# Side-chain replacements in a minibinder against DsrE

The starting design is a 64-residue minibinder with two helices joined by a loop. Its target is the archaeal sulfur reduction protein DsrE, possibly a single domain of it, and the design has no reliably predicted position on that surface. Every structure and binding outcome described here is computed rather than measured.

Target sequence: MAKKTDYSKKSFLVIGTHGDEELEKATMTFACAGASTALGIRTKVFLTMNGVKLAQKGYAEKLKPVEGMAPVKQMMDAFLQSGGKIQVCIPCLESRGIDKNQFIDGVEFVNLMDFAAEAVDVDRVFTC

Starting binder sequence: GSSERAEELIKKLQKLAEDIKKVFNKIFEADEEGGDSRELEEELKKLIREYFKVYAELIKVIKS

Modelled complex:
């Protein structure tokens, strides 16, 4: 008898560390997060380091798709439409000179203590 | 033909979706039991990458 996981009771935090300097990793962040939400898992993406760039207005739209993969913008949209949430690392945007008003609507800005508290509380932290 | 190609790709996507679900289950089981999930995480990434690769090919075939 196979064990059946109740995904609605699971939480997943996906860490995204790359922007356009590593398109495959940027794309996989949202591909993995989207797969998680498709299963019904409560999923957030925490964007840190260069990954914070991905949530800027107009940024993901300009990225060319990695060969054999869908565009990052499409992955992000699917993730958000499935109920996914995006968090942006405050120290990381400050160090890059990016104002909060440059970000798409609905992102949450979090400090490193907020991230640490959530990372302890979720069922799984994952980096793609 | 392209109809046969599309059916082949759809079957491949179905298998990949099943495998992805299995690996997610194994990762959560390993977490509950305190086991090592590093190999499972790499397998999950590989399967998800392959899924979207096949999906992109299917879209090309349908639109051709």
């Amino acid at each position: 008898m196979a064990k059946k996981t109740d995904y609605s009771k699971k939480s997943f935090l996906v860490i995204g560390t790359h922007g356009d300097e590593e398109l495959e990793k940027a794309t996989m962040t949202f591909a993995c997060a989207g797969a998680s939400t498709a299963l019904g898992i409560r999923t957030k993406v925490f964007l840190t380091m260069n990954g914070v760039k991905l949530a800027q207005k107009g940024y993901a739209e300009k990225l060319k798709p990695v060969e054999g993969m869908a565009p990052v913008k499409q992955m992000m949209d699917a993730f958000l439409q499935s109920g996914g949430k995006i968090q942006v690392c405050i120290p990381c945007l400050e160090s890059r000179g990016i104002d909060k008003n440059q970000f798409i609507d609905g992102v949450e800005f979090v400090n490193l203590m907020d991230f640490a508290a959530e990372a302890v509380d979720v069922d799984r932290v994952f980096t793609c | 033909g392209s109809s046969e190609r599309a059916e082949e790709l759809i079957k491949k996507l179905q298998k990949l979706a099943e495998d992805i679900k299995k690996v997610f289950n194994k990762i959560f089981e390993a977490d509950e039991e305190g086991g090592d999930s590093r190999e499972l995480e790499e397998e999950l990434k590989k399967l998800i990458r392959e899924y979207f690769k096949v999906y992109a090919e299917l879209i090309k075939v349908i639109k051709s």

Each design is made from, and compared with, the parent sequence, meaning the best design up to that point. Replacements always refer to the binder.

## The two helices and their connecting loop

Phe28Tyr, in the first helix, leaves predicted binding about the same and is not retained. It adds a hydroxyl to the aromatic ring, but neither version docks convincingly, so the ring's surroundings cannot be judged.

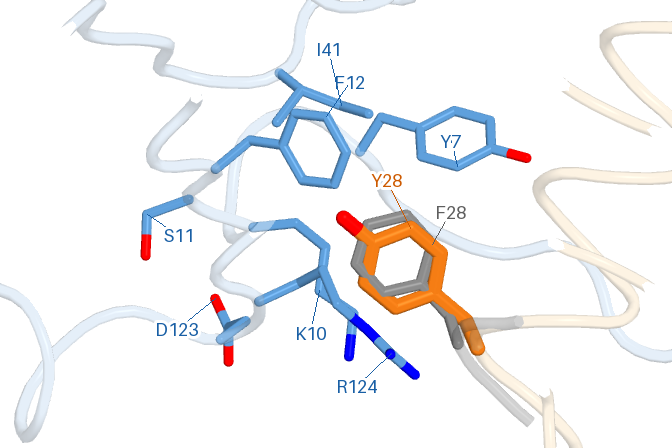
Phe28Tyr near target Lys10, Ile41 and Arg124, with the old side chain gray, the new one orange and target residues blue. Each close-up shows one of several predicted models, with close polar atoms joined by dashes; the description keeps to bonds found in a majority of the models.

Ser37Val is predicted to be neutral, and serine stays. This loop position trades a hydroxyl for a branched hydrocarbon, and the binder's placement remains uncertain.

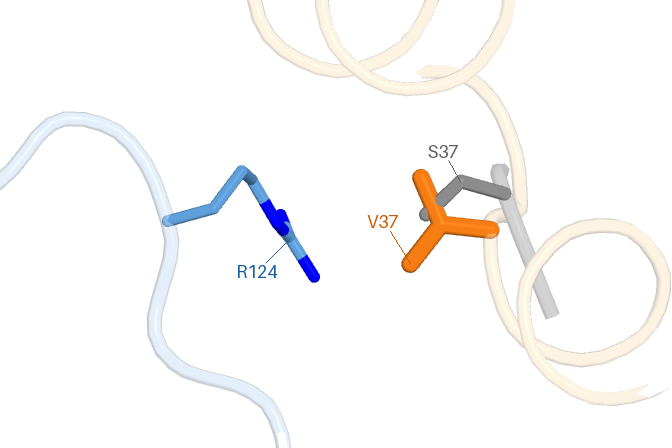
Ser37Val beside target Arg124.

Phe24Leu + Ile48Thr ranks worse and is dropped. One replacement removes a ring from the first helix, and the other makes the second helix more polar. Lost hydrophobic surface is a plausible cause, though there are no trustworthy contacts to confirm it.

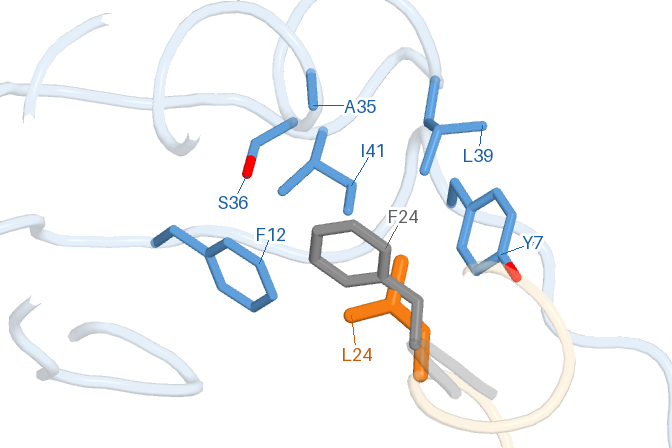
Phe24Leu with target Phe12, Ala35, Leu39 and Ile41.

With Leu44Arg, predicted affinity decreases, so leucine is kept. A long, charged side chain displaces a hydrophobic one in the second helix. This could disturb the binder's own packing or its approach to the target, but the docking is too uncertain to tell.

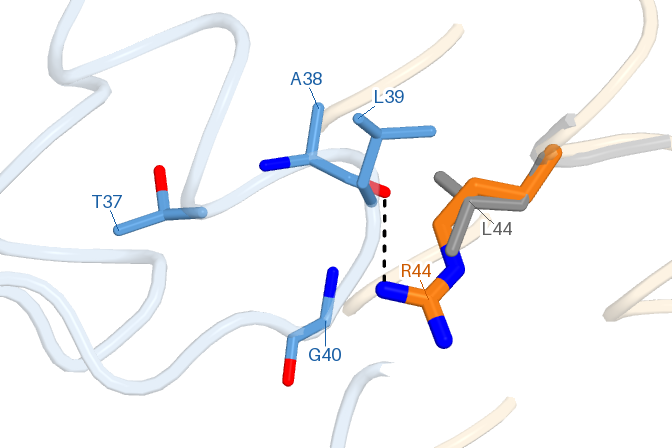
Leu44Arg near target Thr37, Ala38, Leu39 and Gly40, with the old binder laid onto the new pose.

Glu41Met + Lys45Met is predicted to be harmful and is discarded. Two charges on neighboring turns of the second helix give way to flexible nonpolar chains. The binder still finds no definite site, and the effects of the two cannot be separated.

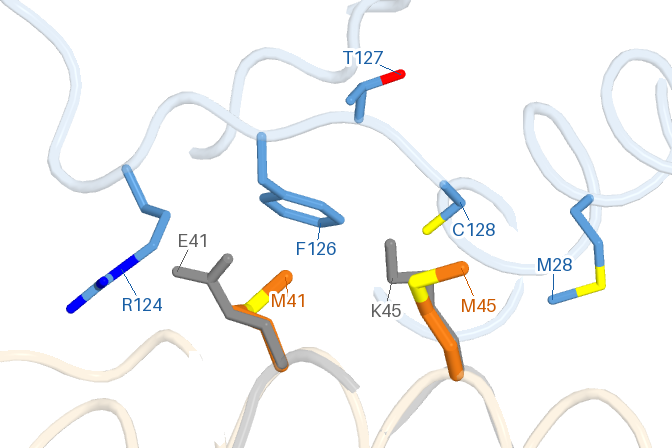
Glu41Met + Lys45Met with target Met28, Arg124 and Phe126.

Predicted binding is reduced by Ile48Tyr, leaving the starting design as the parent sequence. A large ring may be hard to accommodate at this point in the second helix, although no dependable model of the complex shows a clash.

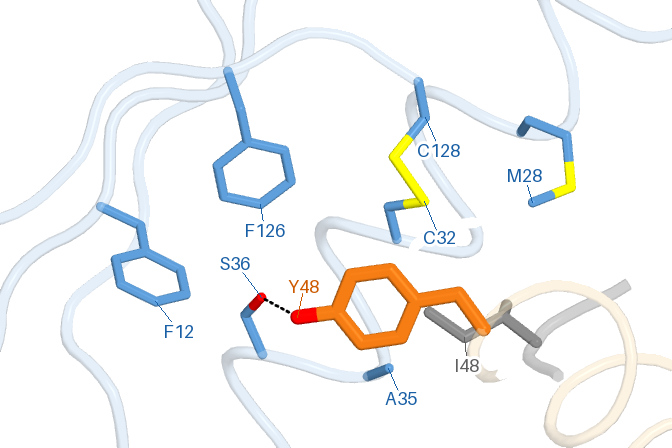
Ile48Tyr among target Met28, Cys32, Ala35 and Phe126.

## The face toward the target's strands

Asp31Gly increases predicted affinity and is carried forward. The binder now adopts a well-defined pose, in which Gly31, late in the first helix, just grazes target Arg124. So slight a contact hardly explains the gain. Removing the carboxylate may ease repulsion from target Asp123, or glycine may let the helix turn more readily into the loop.

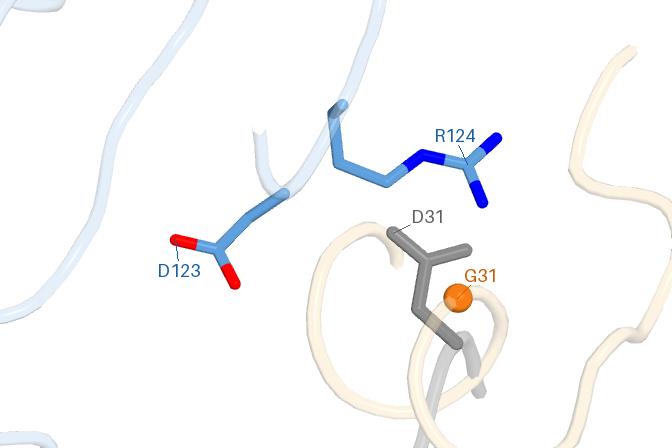
Asp31Gly next to target Asp123 and Arg124.

On this new parent sequence, Phe28Tyr is predicted to be deleterious and is rejected. The phenylalanine lies against target Lys10, Ile41, Asp123 and Arg124, whereas with tyrosine the pose becomes uncertain again. The site may have little tolerance for an added hydroxyl, a cost that could have been hidden while the binder lacked a settled position.

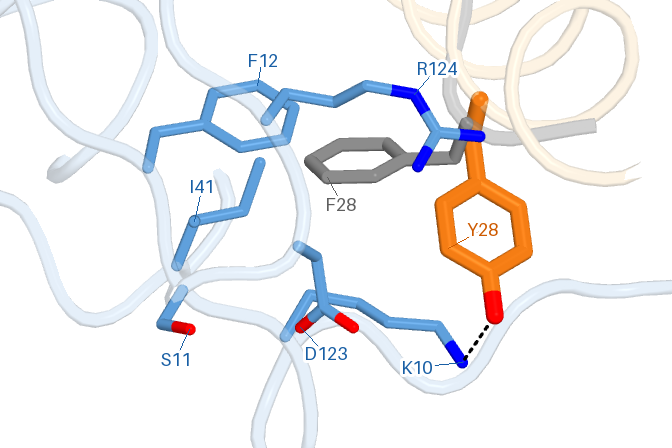
Phe28Tyr with target Lys10, Ile41, Asp123 and Arg124.

Ala56His, far along the second helix, leaves predicted binding essentially unchanged and is not adopted. Alanine only brushes target Gly68, while the larger imidazole rests against it. A salt bridge also appears between binder Glu32 and target Lys3, but these additions bring no clear net gain.

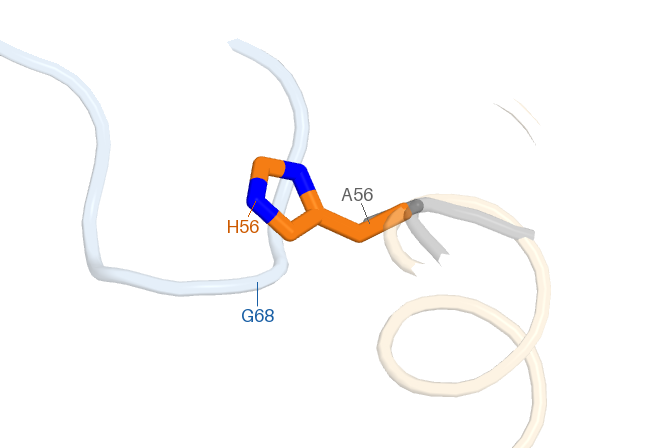
Ala56His beside target Gly68.

Phe28Tyr + Lys45His + Phe52Tyr ranks far worse and is abandoned. In the parent sequence, binder Phe28 occupies the site just described. Binder Lys45, in the second helix, lies along target Met28 and Phe126 and hydrogen-bonds to the backbone of target Thr127. Further along, binder Phe52 meets target Ala31, Met69 and Met75. With all three replaced, no reliable pose survives. Phe28Tyr is already unfavorable alone, and a hydroxyl could be costly in the nonpolar site at position 52, but the individual shares are unknown.

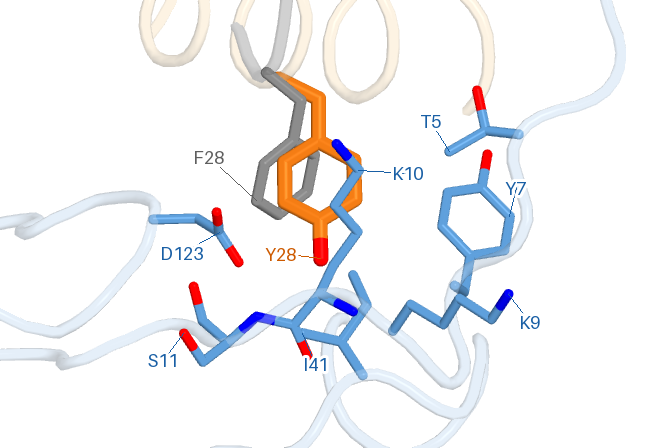
Phe28Tyr near target Lys10, Ile41 and Asp123, with the variant laid onto the earlier design's pose.

Ile27Leu + Ala56His improves predicted binding, and both replacements enter the parent sequence. Histidine again makes fuller contact with target Gly68, while Leu27, in the first helix, touches target Arg124 more lightly than isoleucine did. Since Ala56His alone made little difference, the gain seems to require the leucine, by itself or in combination. The contacts do not explain this, though leucine's greater helix propensity might.

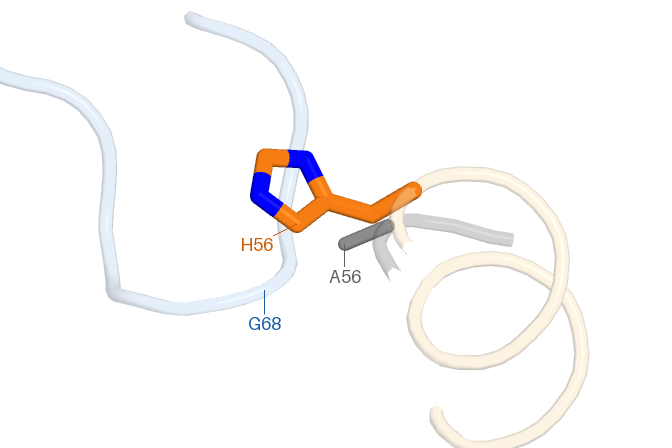
Ala56His against target Gly68.

## Around target Met28 and the Glu67 to Met69 loop

Lys45Tyr is predicted to be beneficial and is retained. Lysine contacts target Met28, Phe126 and Cys128 and hydrogen-bonds to the backbone of target Thr127. Tyrosine gives up that bond and the cysteine contact but stays against the methionine and phenylalanine. A broad, rigid ring probably suits these two neighbors better than a flexible, charged chain does.

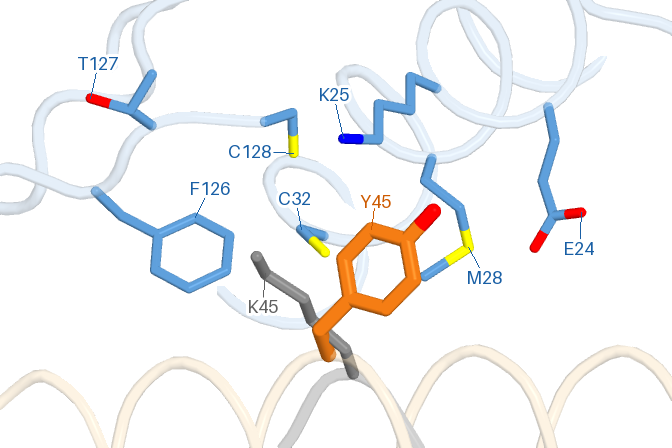
Lys45Tyr with target Met28, Phe126, Thr127 and Cys128.

Predicted affinity increases with Lys53Met, which is also kept. From the second helix, lysine only skims target Gly68, whereas methionine lightly touches target Glu67, Gly68 and Met69. Elsewhere, binder His56 gains contact with target Met69 as binder Phe52 loses it, and binder Tyr45 forms a hydrogen bond to target Glu24. The benefit may therefore come from a small resettling of the helix as much as from the methionine itself.

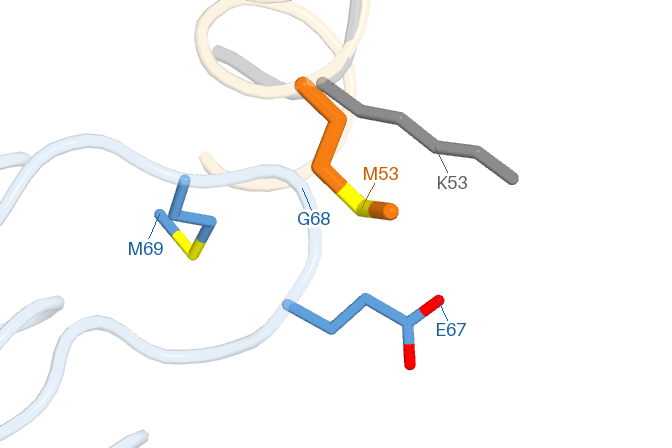
Lys53Met alongside target Glu67, Gly68 and Met69.

## The aromatic sites and the middle of the second helix

Phe28Tyr, applied to the current parent sequence, reduces predicted binding and is not kept. This time the pose holds. The ring remains against target Lys10, Ile41, Asp123 and Arg124, loses target Tyr7, and gains a hydrogen bond to the backbone of target Ser11. That bond apparently does not repay the cost of shifting the ring or stripping water from its hydroxyl.

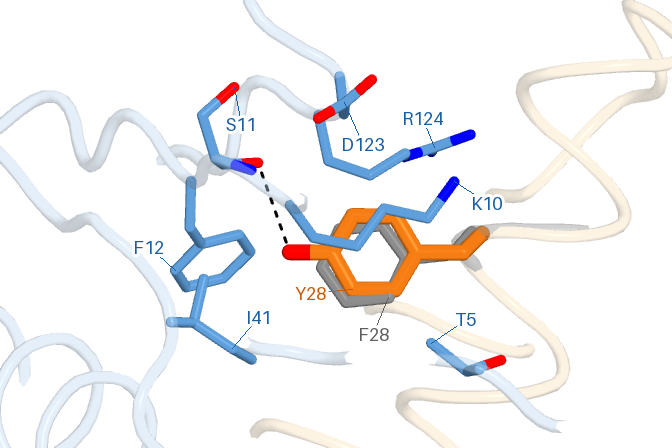
Phe28Tyr with target Lys10, Ser11, Ile41 and Arg124.

Leu27Met + Ile48Leu ranks worse, and the parent sequence stands. At position 27, side-chain packing against target Arg124 gives way to a hydrogen bond from the binder's backbone. Binder Ile48 spans target Met28, Ala31, Cys32 and Ala35, but leucine reaches only the last two. Its different branching may fit this helical surface less well, although either replacement could be responsible.

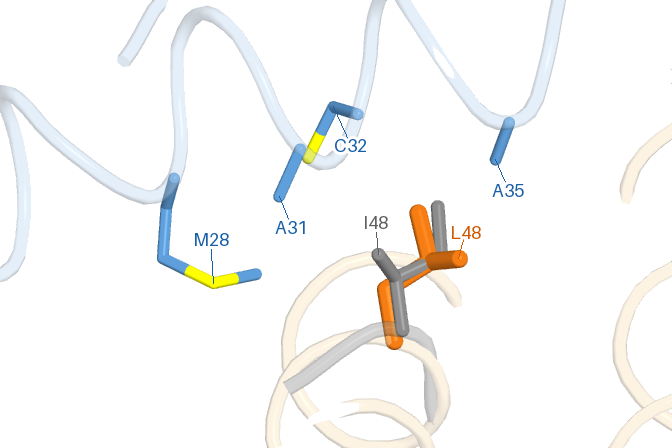
Ile48Leu facing target Met28, Ala31, Cys32 and Ala35.

Ile48Val + Arg49Lys + Tyr55Lys, all in the second helix, is predicted to be helpful and gives the new parent sequence. Valine keeps isoleucine's branching and its contacts with target Met28, Ala31 and Cys32, while releasing target Ala35, which binder Phe24 now reaches. Lys49, like the arginine before it, lies against target Glu24 and Met28 and forms a salt bridge with the glutamate. Position 55 has no lasting contact with either side chain, and binder Met53 settles more firmly on target Met69. A smaller residue at 48 may allow closer seating, but none of the three replacements is tested alone.

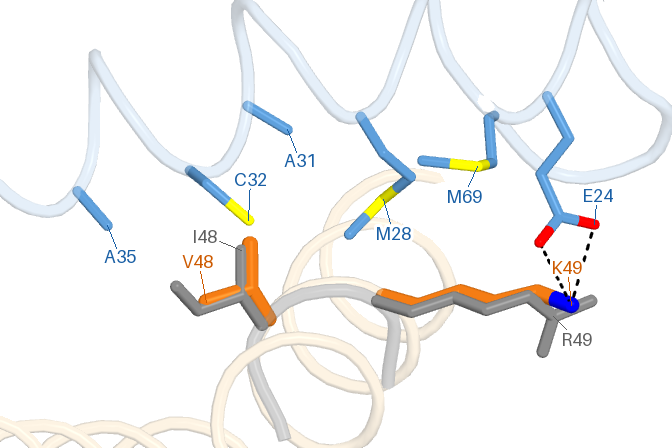
Ile48Val + Arg49Lys with target Glu24, Met28, Ala31 and Cys32.

## Along the first helix

Ser3Ala has no appreciable effect on predicted affinity and is left out. Alanine generally favors helices, but neither side chain engages the target from this position near the binder's amino terminus.

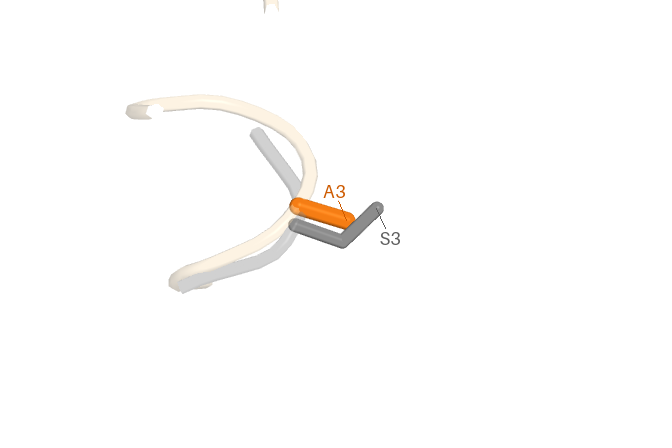
Ser3Ala, with no target residue close enough to be drawn.

Phe24Tyr + Met53Val is predicted to be harmful and is set aside. Binder Phe24 nestles among target Phe12, Ala35, Ser36, Leu39 and Ile41. Tyrosine loses the alanine contact and hydrogen-bonds to the backbone of target Cys32 and Ser36. Val53 still meets target Met69, as methionine did. Burying a hydroxyl in a mostly nonpolar pocket may be the cost, but valine's shorter reach and weaker helix propensity could also contribute.

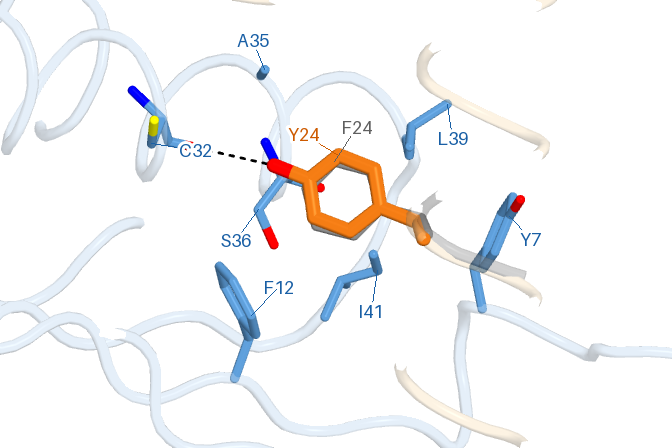
Phe24Tyr among target Phe12, Cys32, Ala35, Ser36, Leu39 and Ile41.

Lys12Arg + Lys21Arg is predicted to be neutral, so both lysines remain. Position 12 stays clear of the target. Binder Arg21 preserves the contact with target Leu39 and adds packing and a backbone hydrogen bond with target Tyr7, while binder Tyr45 reaches target Cys128. These extra contacts yield no evident advantage, perhaps because they lie at the edges of the interface.

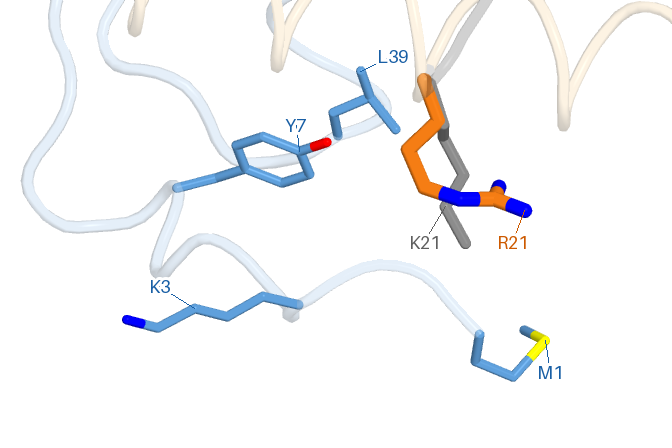
Lys21Arg near target Tyr7 and Leu39.

## The resulting interface

The best design overall carries Ile27Leu + Asp31Gly + Lys45Tyr + Ile48Val + Arg49Lys + Lys53Met + Tyr55Lys + Ala56His. It ranks far better than the starting design, and its interface is predicted with confidence.

Final binder sequence: GSSERAEELIKKLQKLAEDIKKVFNKLFEAGEEGGDSRELEEELYKLVKEYFMVKHELIKVIKS

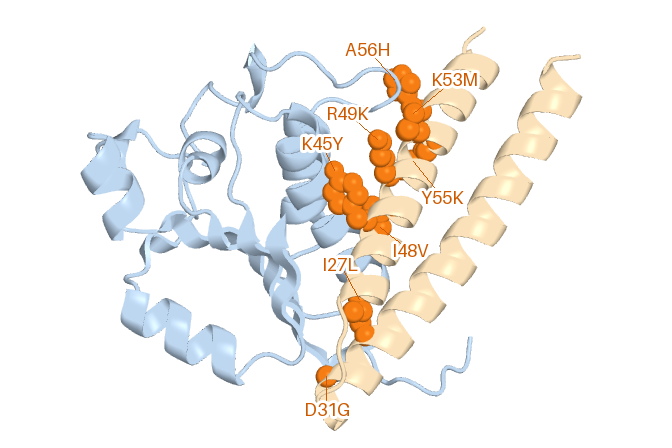
The whole final complex, with the target pale blue, the binder pale orange and side chains that differ from the start shown as orange spheres.

The predictions favor a hydrophobic center spread across both binder helices. Phe24 fills the pocket around target Phe12, Leu39 and Ile41, Phe28 lies between target Lys10, Ile41 and Arg124, and Phe52 covers target Ala31 and Met75. Binder Leu44 and Tyr45 meet target Phe126, with the tyrosine also reaching target Met28. A compact, branched, nonpolar residue appears to suit position 48, and binder Met53 and His56 cover the target loop around Met69. Leucine at binder position 27 and glycine at 31 are also favored, the glycine marking the first well-defined pose.

Polar contacts border this center. Binder Glu32, Glu41 and Lys49 pair with target Lys10, Arg124 and Glu24, respectively. Binder Asn25 hydrogen-bonds to target Thr5 and Tyr7, and binder Ser37 to target Arg124, although none of these bonds is shown to be essential.

The predictions argue against tyrosine at binder position 28 and, on evidence from the unsettled starting design, against arginine at 44 or tyrosine at 48. Tyrosine at 24 or 52 is suspect, but appears only alongside other replacements. Overall, the models favor closely fitting nonpolar side chains at the center, and an extra hydrogen bond is not in itself a sign of better predicted binding.